The target was DarP, a ribosomal maturation protein from Gammaproteobacteria: MNKPINTDSNIQPSKSQKKRDMDGLKELGDRLTELSPDHLAKVDNDQVREAVEAARKITKGNARKRQIQYIAKLLSRIDVDPIRNIIEALDASSAAYIQKFHQLESWRERLVDGDSEALSEVLDTFPRADRQQLRHLVRKACDERETGQQTTHFRRLFQFLKALSEE

The starting design was an 85-residue minibinder: MERVSLDAIEKIASRLVSLAFSAEDPDDRKILEFFARRFVKLYFRALDENEDGYVTDDEWEEFKEILRAFLRPLRKARRRARRRR

Predicted structure:
Amino acid sequence: MNKPINTDSNIQPSKSQKKRDMDGLKELGDRLTELSPDHLAKVDNDQVREAVEAARKITKGNARKRQIQYIAKLLSRIDVDPIRNIIEALDASSAAYIQKFHQLESWRERLVDGDSEALSEVLDTFPRADRQQLRHLVRKACDERETGQQTTHFRRLFQFLKALSEE
Amino acid sequence: MERVSLDAIEKIASRLVSLAFSAEDPDDRKILEFFARRFVKLYFRALDENEDGYVTDDEWEEFKEILRAFLRPLRKARRRARRRR
């Protein structure tokens, strides 16, 4: 953390700049977990690559958060501009990530609308899904929509579908 | 309420995804996909962690800093392009 003072930010304290840089490093670390193996191999740091590979095996929860923070700490000790350039040049792969969100959102909406084809699609795509829980969440989400008072089960239905996609 | 709701984040993510999918200019699509991905990621994370349906103040501030960090490399690239002209 012994970077020169940023003269372009005469009004802002250097501690504020260092905090913003660390938050950016967490984002960079998270983005590295989304790279293909071929793109990750372009990162010229074995310790970072190993930490990223470990993070890819952890799909959610506090363990994943800890691993991302560890990657950010490793990144704080090196020049990250080459890594940022790799990410920026390859960011076109973000389309696949947002397609996942779009698909999950579409299934949830169709399920709550009573589309039996959507139910079949989900069960065919995820044959290990708990059918009773899925039907329960859909029924509760439909009830919420009719009353307009809550969105709790509408969100839990999305979370259920998201968890299936991460198994 | 002063807090950012998960429902609002989801609606913003949904709109950005739609805009990204329909974008014709590759530079616009890249930017829209970045913002869409960040809102989707915020939604996924907060959905798993916040049962009350809201984003915490800490999550929101961290998210805003991430967006600002993204813009810094784009400004470098635009400055280089302008100097060549």

The binder's first two helices lay against a mostly helical site. There the target's Tyr97, Ile98, Phe101 and Phe158 formed a hydrophobic patch, bordered by charged residues such as Glu105, Arg108, Arg155 and Lys162. All structures and binding effects described here were computed, not measured in a laboratory.

## Trial 1: Y43H and E65K

The binder's Tyr43 packed on the target's Phe101 and Phe158, while its Glu65 had no steady partner. Once Y43H and E65K were introduced, predicted binding became far weaker. No reliable complex emerged. Histidine may have covered the two rings poorly, though the charge reversal could also have mattered.

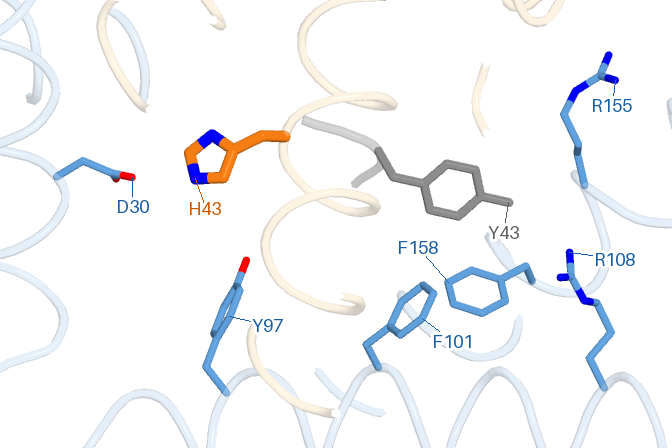
Y43H overlaid on the earlier pose near the target's Phe101 and Phe158, with the old side chain gray, the new one orange and target residues blue. Throughout, dashed lines are the polar contacts of just the one model drawn; the text follows the consensus of the predictions, so the two can differ.

## Trial 2: A20L and E49Q

Next came A20L and E49Q. The binder's Ala20 grazed the target's Ile98, and its Glu49 made no lasting contact. Predicted binding was greatly diminished, leaving the placement uncertain. Leucine may have been too bulky, but neither mutation was tested alone.

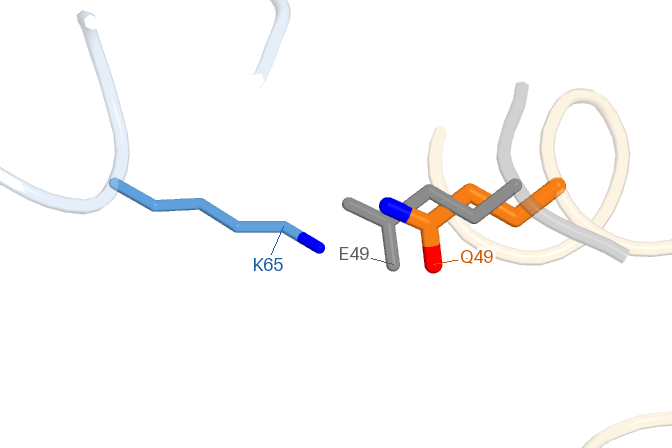
E49Q overlaid on the earlier pose, with the target's Lys65.

## Trial 3: F44L

F44L replaced a binder ring that lay on the target's Tyr97, Lys100, Phe101, Phe158 and Lys162. It made little difference to predicted complex formation and was not kept. In a shifted pose, leucine still reached Tyr97, Phe158 and Lys162, suggesting that a smaller hydrophobic side chain could serve.

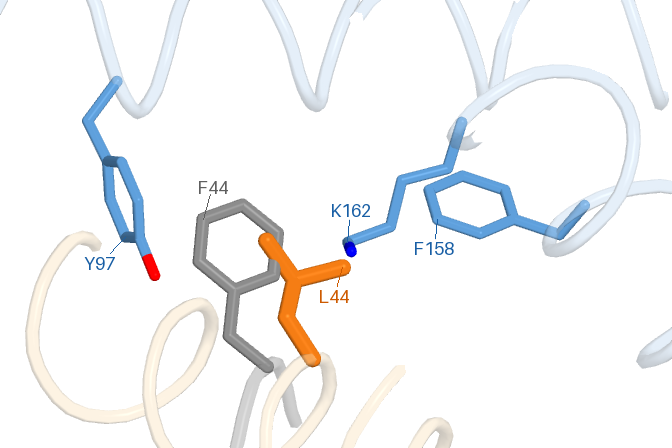
F44L in the new pose, with the target's Tyr97, Phe158 and Lys162.

## Trial 4: E10M and F21Y

The binder's Glu10 touched the target's Phe101 and paired with Arg108, close to the like-charged Glu105. The binder's Phe21 rested on the target's Ile98, Gln99 and His102. For E10M with F21Y, predicted binding was much lower, with no dependable pose. Losing a polar partner for Arg108 or crowding in a hydroxyl could have been responsible.

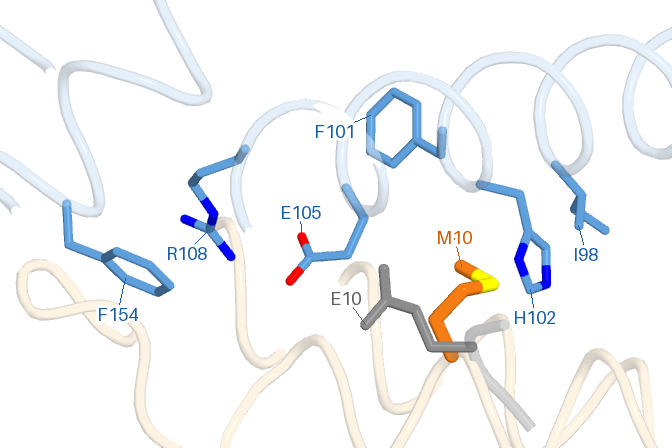
E10M beside the target's Phe101, Glu105 and Arg108.

## Trial 5: K41R and L47R

The binder's Lys41 lay against the target's Tyr97, and its Leu47 against Arg155, Phe158 and Gln159. With K41R and L47R, the design became a far weaker predicted binder, lacking a clear placement. Arginine at 47 plausibly clashed in charge with Arg155, although K41R may have contributed.

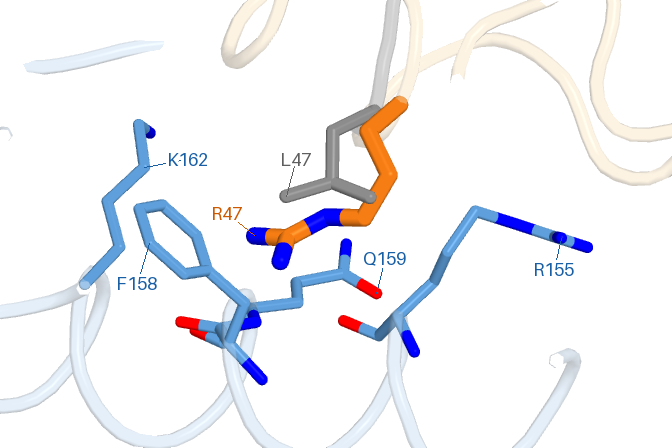
L47R overlaid on the earlier pose, with the target's Arg155, Phe158 and Gln159.

## Trial 6: E49W

E49W put a large ring in place of the binder's unengaged Glu49. Predicted binding was essentially unaffected, so the starting design stayed. The pose shifted and the binder's Asp7 paired with the target's Arg155, but tryptophan found no steady partner, which probably explained its small effect.

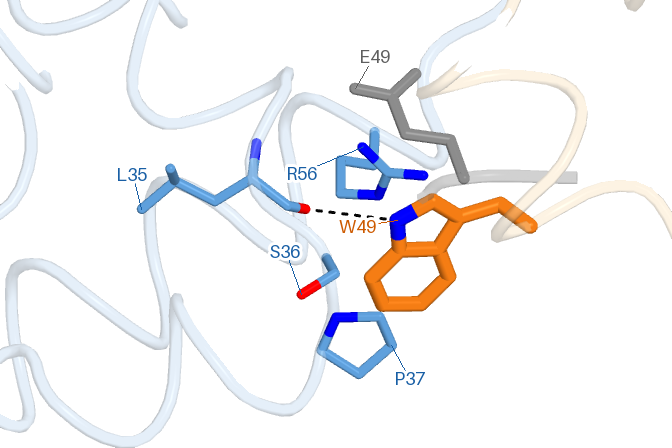
E49W in the new pose, with the target's Leu35, Pro37 and Arg56.

## Trial 7: E33I and K76R

E33I altered a binder residue touching the target's Ile98, and K76R one with no regular contact. The predicted consequence for complex formation was a gain, making this the best design so far. In a shifted pose, the binder's Ile33 packed on the target's Ser94, and its Arg76 brushed the target's Arg20. Removing a charge beside the hydrophobic patch may have helped, though the mutations were not separated.

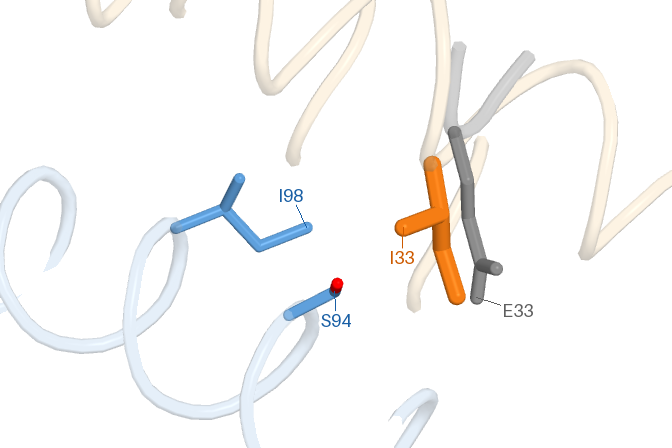
E33I in the new pose, with the target's Ser94 and Ile98.

## Trial 8: E10N

The binder's Glu10 still sat by the target's Phe101, attracted to Arg108 but near the acidic Glu105. For E10N, predicted binding was higher, and the mutation was carried forward.

Asparagine hydrogen-bonded to both Glu105 and Arg108. Its neutral amide can donate and accept, which likely suited these oppositely charged neighbors. As the pose shifted, the binder's Ile33 reached the target's Ala95 and its Phe34 reached Glu34 and Leu90, while its Phe21 left His102.

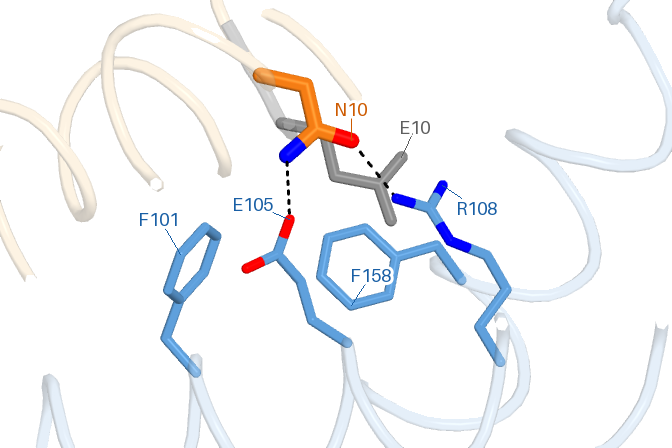
E10N in the new pose, with the target's Phe101, Glu105 and Arg108.

## Trial 9: S14E and V40T

The binder's Ser14 hydrogen-bonded to the target's Glu105, and its Val40 packed on Tyr97 and Phe101. Once S14E and V40T were made, modelled binding became far weaker. No convincing complex formed. Either an acid facing Glu105 or a hydroxyl on the hydrophobic patch could have explained this.

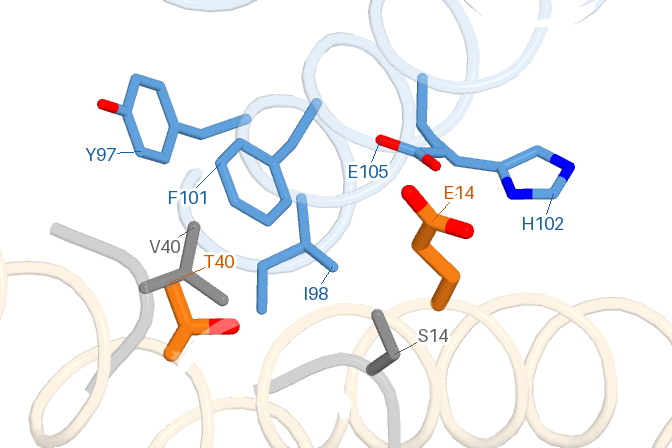
V40T and S14E, with the target's Tyr97, Phe101 and Glu105.

## Trial 10: A13H and S14G

A13H enlarged a binder residue resting on the target's Phe101, and S14G removed the hydroxyl bonded to Glu105. Predicted binding was sharply diminished, and the pose was unresolved. Histidine may not have fitted, or glycine may have cost both a hydrogen bond and helix stability.

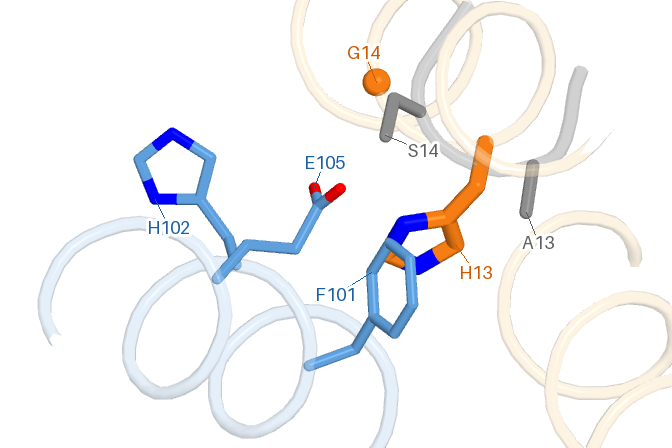
A13H and S14G overlaid on the earlier pose, with the target's Phe101, His102 and Glu105.

## Trial 11: F35Y and V40I

The binder's Phe35 touched the target's Glu34, and its Val40 lay on Tyr97 and Phe101. F35Y with V40I brought a gain in predicted complex formation, and both joined the best design so far.

The binder's Tyr35 hydrogen-bonded to the target's Asp30, and its Ile40 extended the packing to Ile98. The binder's Phe34 and Arg38 also engaged Asp30, and its Ile31 met Glu27. The new hydroxyl, the fuller hydrophobic packing or both may have helped.

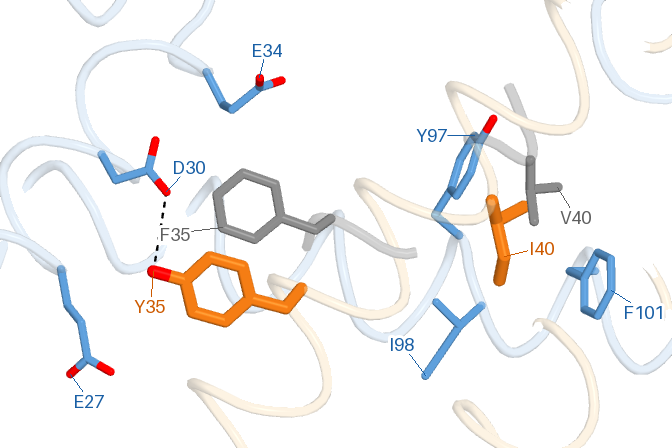
V40I and F35Y, with the target's Asp30, Tyr97, Ile98 and Phe101.

## Trial 12: F34Y and R38L

The binder's Phe34 nestled against the target's Asp30, Arg31, Glu34 and Leu90. Its Arg38 formed salt bridges with Asp30 and Glu34, despite the target's nearby Arg64. For F34Y with R38L, predicted binding was far lower, without a trustworthy pose. Leucine could not form those bridges, a likely cost, while tyrosine's share was unclear.

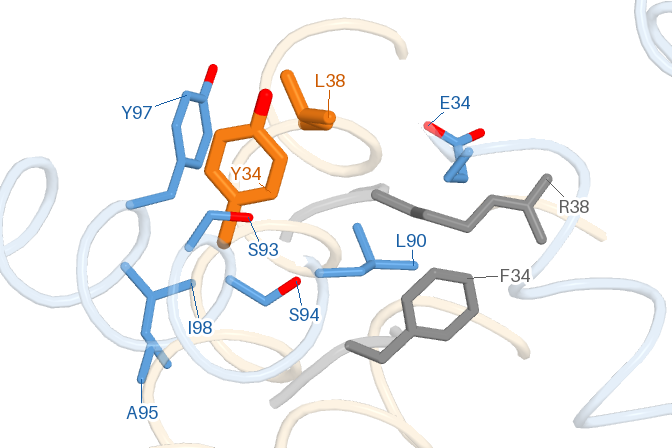
F34Y and R38L overlaid on the earlier pose, with the target's Glu34, Leu90 and Tyr97.

## Trial 13: N10E and D27N

The binder's Asn10 linked the target's Glu105 and Arg108, while its Asp27 had no stable contact. With N10E and D27N, the design became a weaker predicted binder. Asn27 stayed unengaged. Glu10 packed on the target's Phe101 and Phe158 and paired with Arg108, but probably suffered repulsion from Glu105.

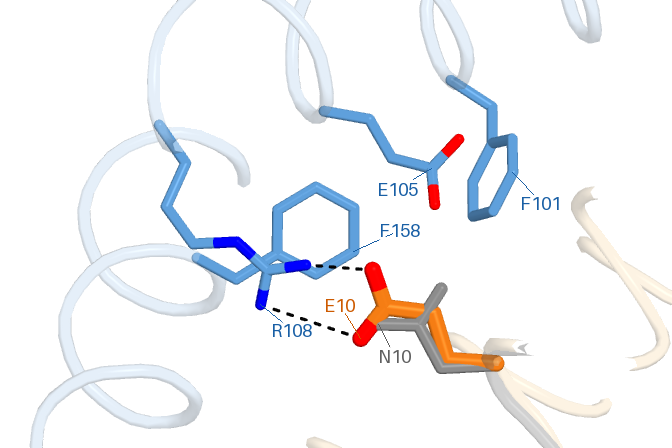
N10E in the new pose, with the target's Glu105, Arg108 and Phe158.

## Trial 14: R37Q and D58W

R37Q and D58W each changed a charged binder residue. Arg37 paired with the target's Glu34 and lay on Ser94 and Tyr97, while Asp58 paired with the target's Lys60. Predicted binding was diminished. Glutamine kept the packing and added Ile98, but tryptophan made no steady contact. Losing either salt bridge could have caused the decline.

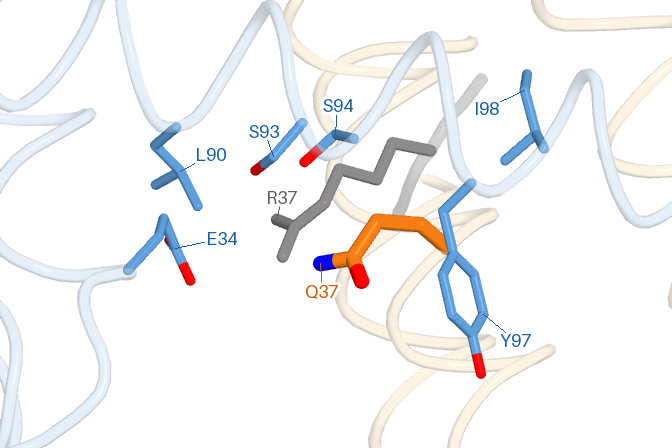
R37Q, with the target's Glu34, Ser94, Tyr97 and Ile98.

## Trial 15: L6K and Y43R

The binder's Leu6 leaned on the target's Arg155, and its Tyr43 on Phe101 and Phe158. The predicted consequence of L6K with Y43R was a large loss, with no credible complex. Both put positive charge in place of packing residues near a basic part of the target, a plausible mismatch.

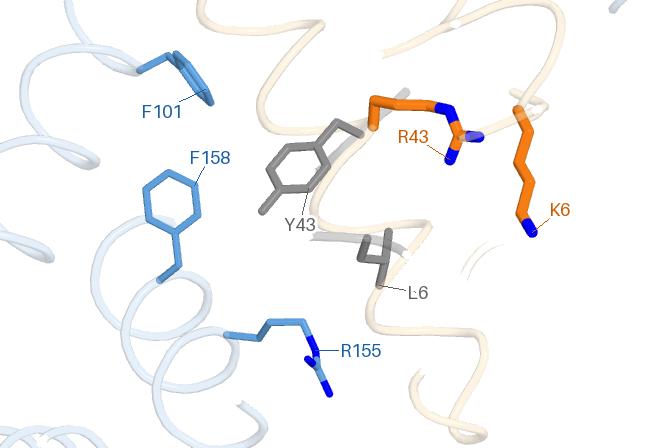
Y43R and L6K overlaid on the earlier pose, with the target's Phe101, Arg155 and Phe158.

## Trial 16: N10E

The binder's Asn10, bonded to the target's Glu105 and Arg108, was now changed alone. For N10E, predicted binding was lower. Glutamate regained the Arg108 salt bridge but pressed against Glu105, and the binder's Phe34 lost touch with the target's Asp30 and Arg31. As in trial 8, a neutral amide appeared to be worth more than a salt bridge accompanied by repulsion.

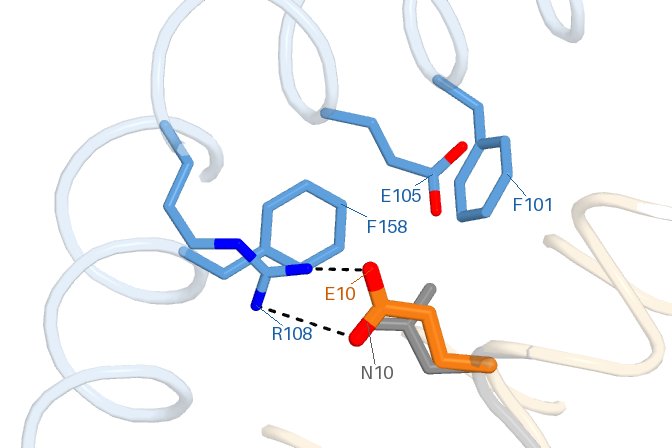
N10E in the new pose, with the target's Phe101, Glu105 and Arg108.

## Trial 17: K30E and Y35S

The binder's Lys30 skimmed the target's Asp91, and its Tyr35 bonded to Asp30. Once K30E and Y35S were introduced, predicted binding became far weaker. In a shifted pose, the binder's Glu30 had no steady partner, its Ser35 only grazed the target's Ser94 and Ile98, and its first helix lost polar links to Glu105 and Arg155. Losing the ring or adding an acid near Asp91 may have unseated it.

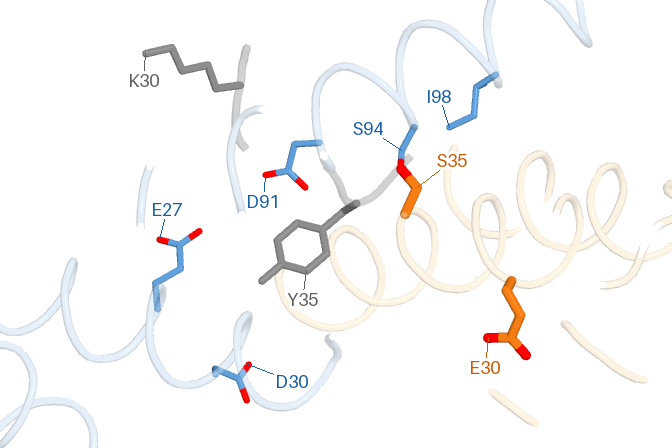
Y35S and K30E, with the target's Asp30, Asp91, Ser94 and Ile98.

## Trial 18: R38L

R38L alone replaced the binder arginine that bridged the target's Asp30 and Glu34. Predicted binding was greatly diminished. Leucine held no steady contact, the pose moved, and the binder's Ile31 and Phe34 lost packing around the target's Glu27, Asp30 and Arg31. Arg38 therefore seemed to anchor this acidic edge, and its removal could have sufficed to explain trial 12.

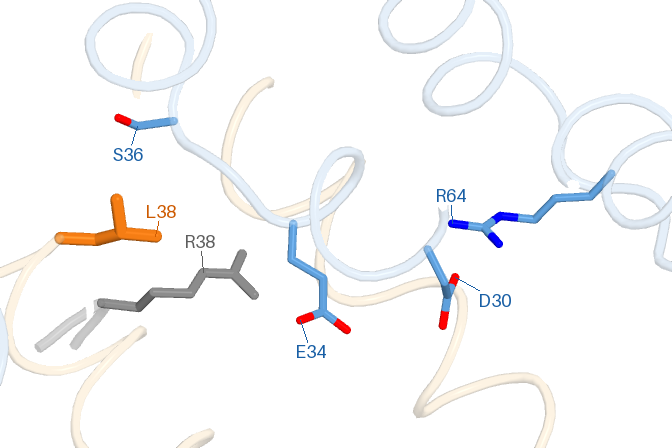
R38L, with the target's Asp30, Glu34 and Arg64.

## What this target wants

The best design overall came from trial 11 and carried E10N, E33I, F35Y, V40I and K76R: MERVSLDAINKIASRLVSLAFSAEDPDDRKILIFYARRFIKLYFRALDENEDGYVTDDEWEEFKEILRAFLRPLRRARRRARRRR

It was predicted to bind far better than the start, with a confidently modelled interface in which its Arg76 paired with the target's Glu27.

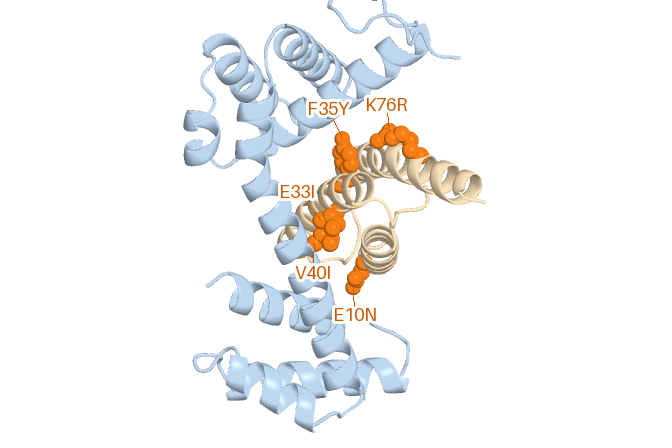
The final complex, with the target pale blue, the binder pale orange and the mutated side chains as orange spheres.

The predictions favored hydrophobic cover for the target's Tyr97, Ile98, Phe101 and Phe158, supplied by the binder's Ala13, Val17, Phe21, Ile33, Ile40, Tyr43, Phe44 and Leu47, with leucine tolerated at 44. Facing the target's Glu105 and Arg108, they favored a neutral amide at binder position 10, alongside Ser14. At the target's Asp30 and Glu34, they favored the binder's Arg38, supported by Arg37 and the rings of Phe34 and Tyr35.

The clearest things to avoid were an acid at binder position 10 and the loss of arginine at 38. Paired mutations also argued, less decisively, against bulk at 13 or 20, polar replacements at 40 or 43, and positive charge at 6 or 47 beside the target's Arg155.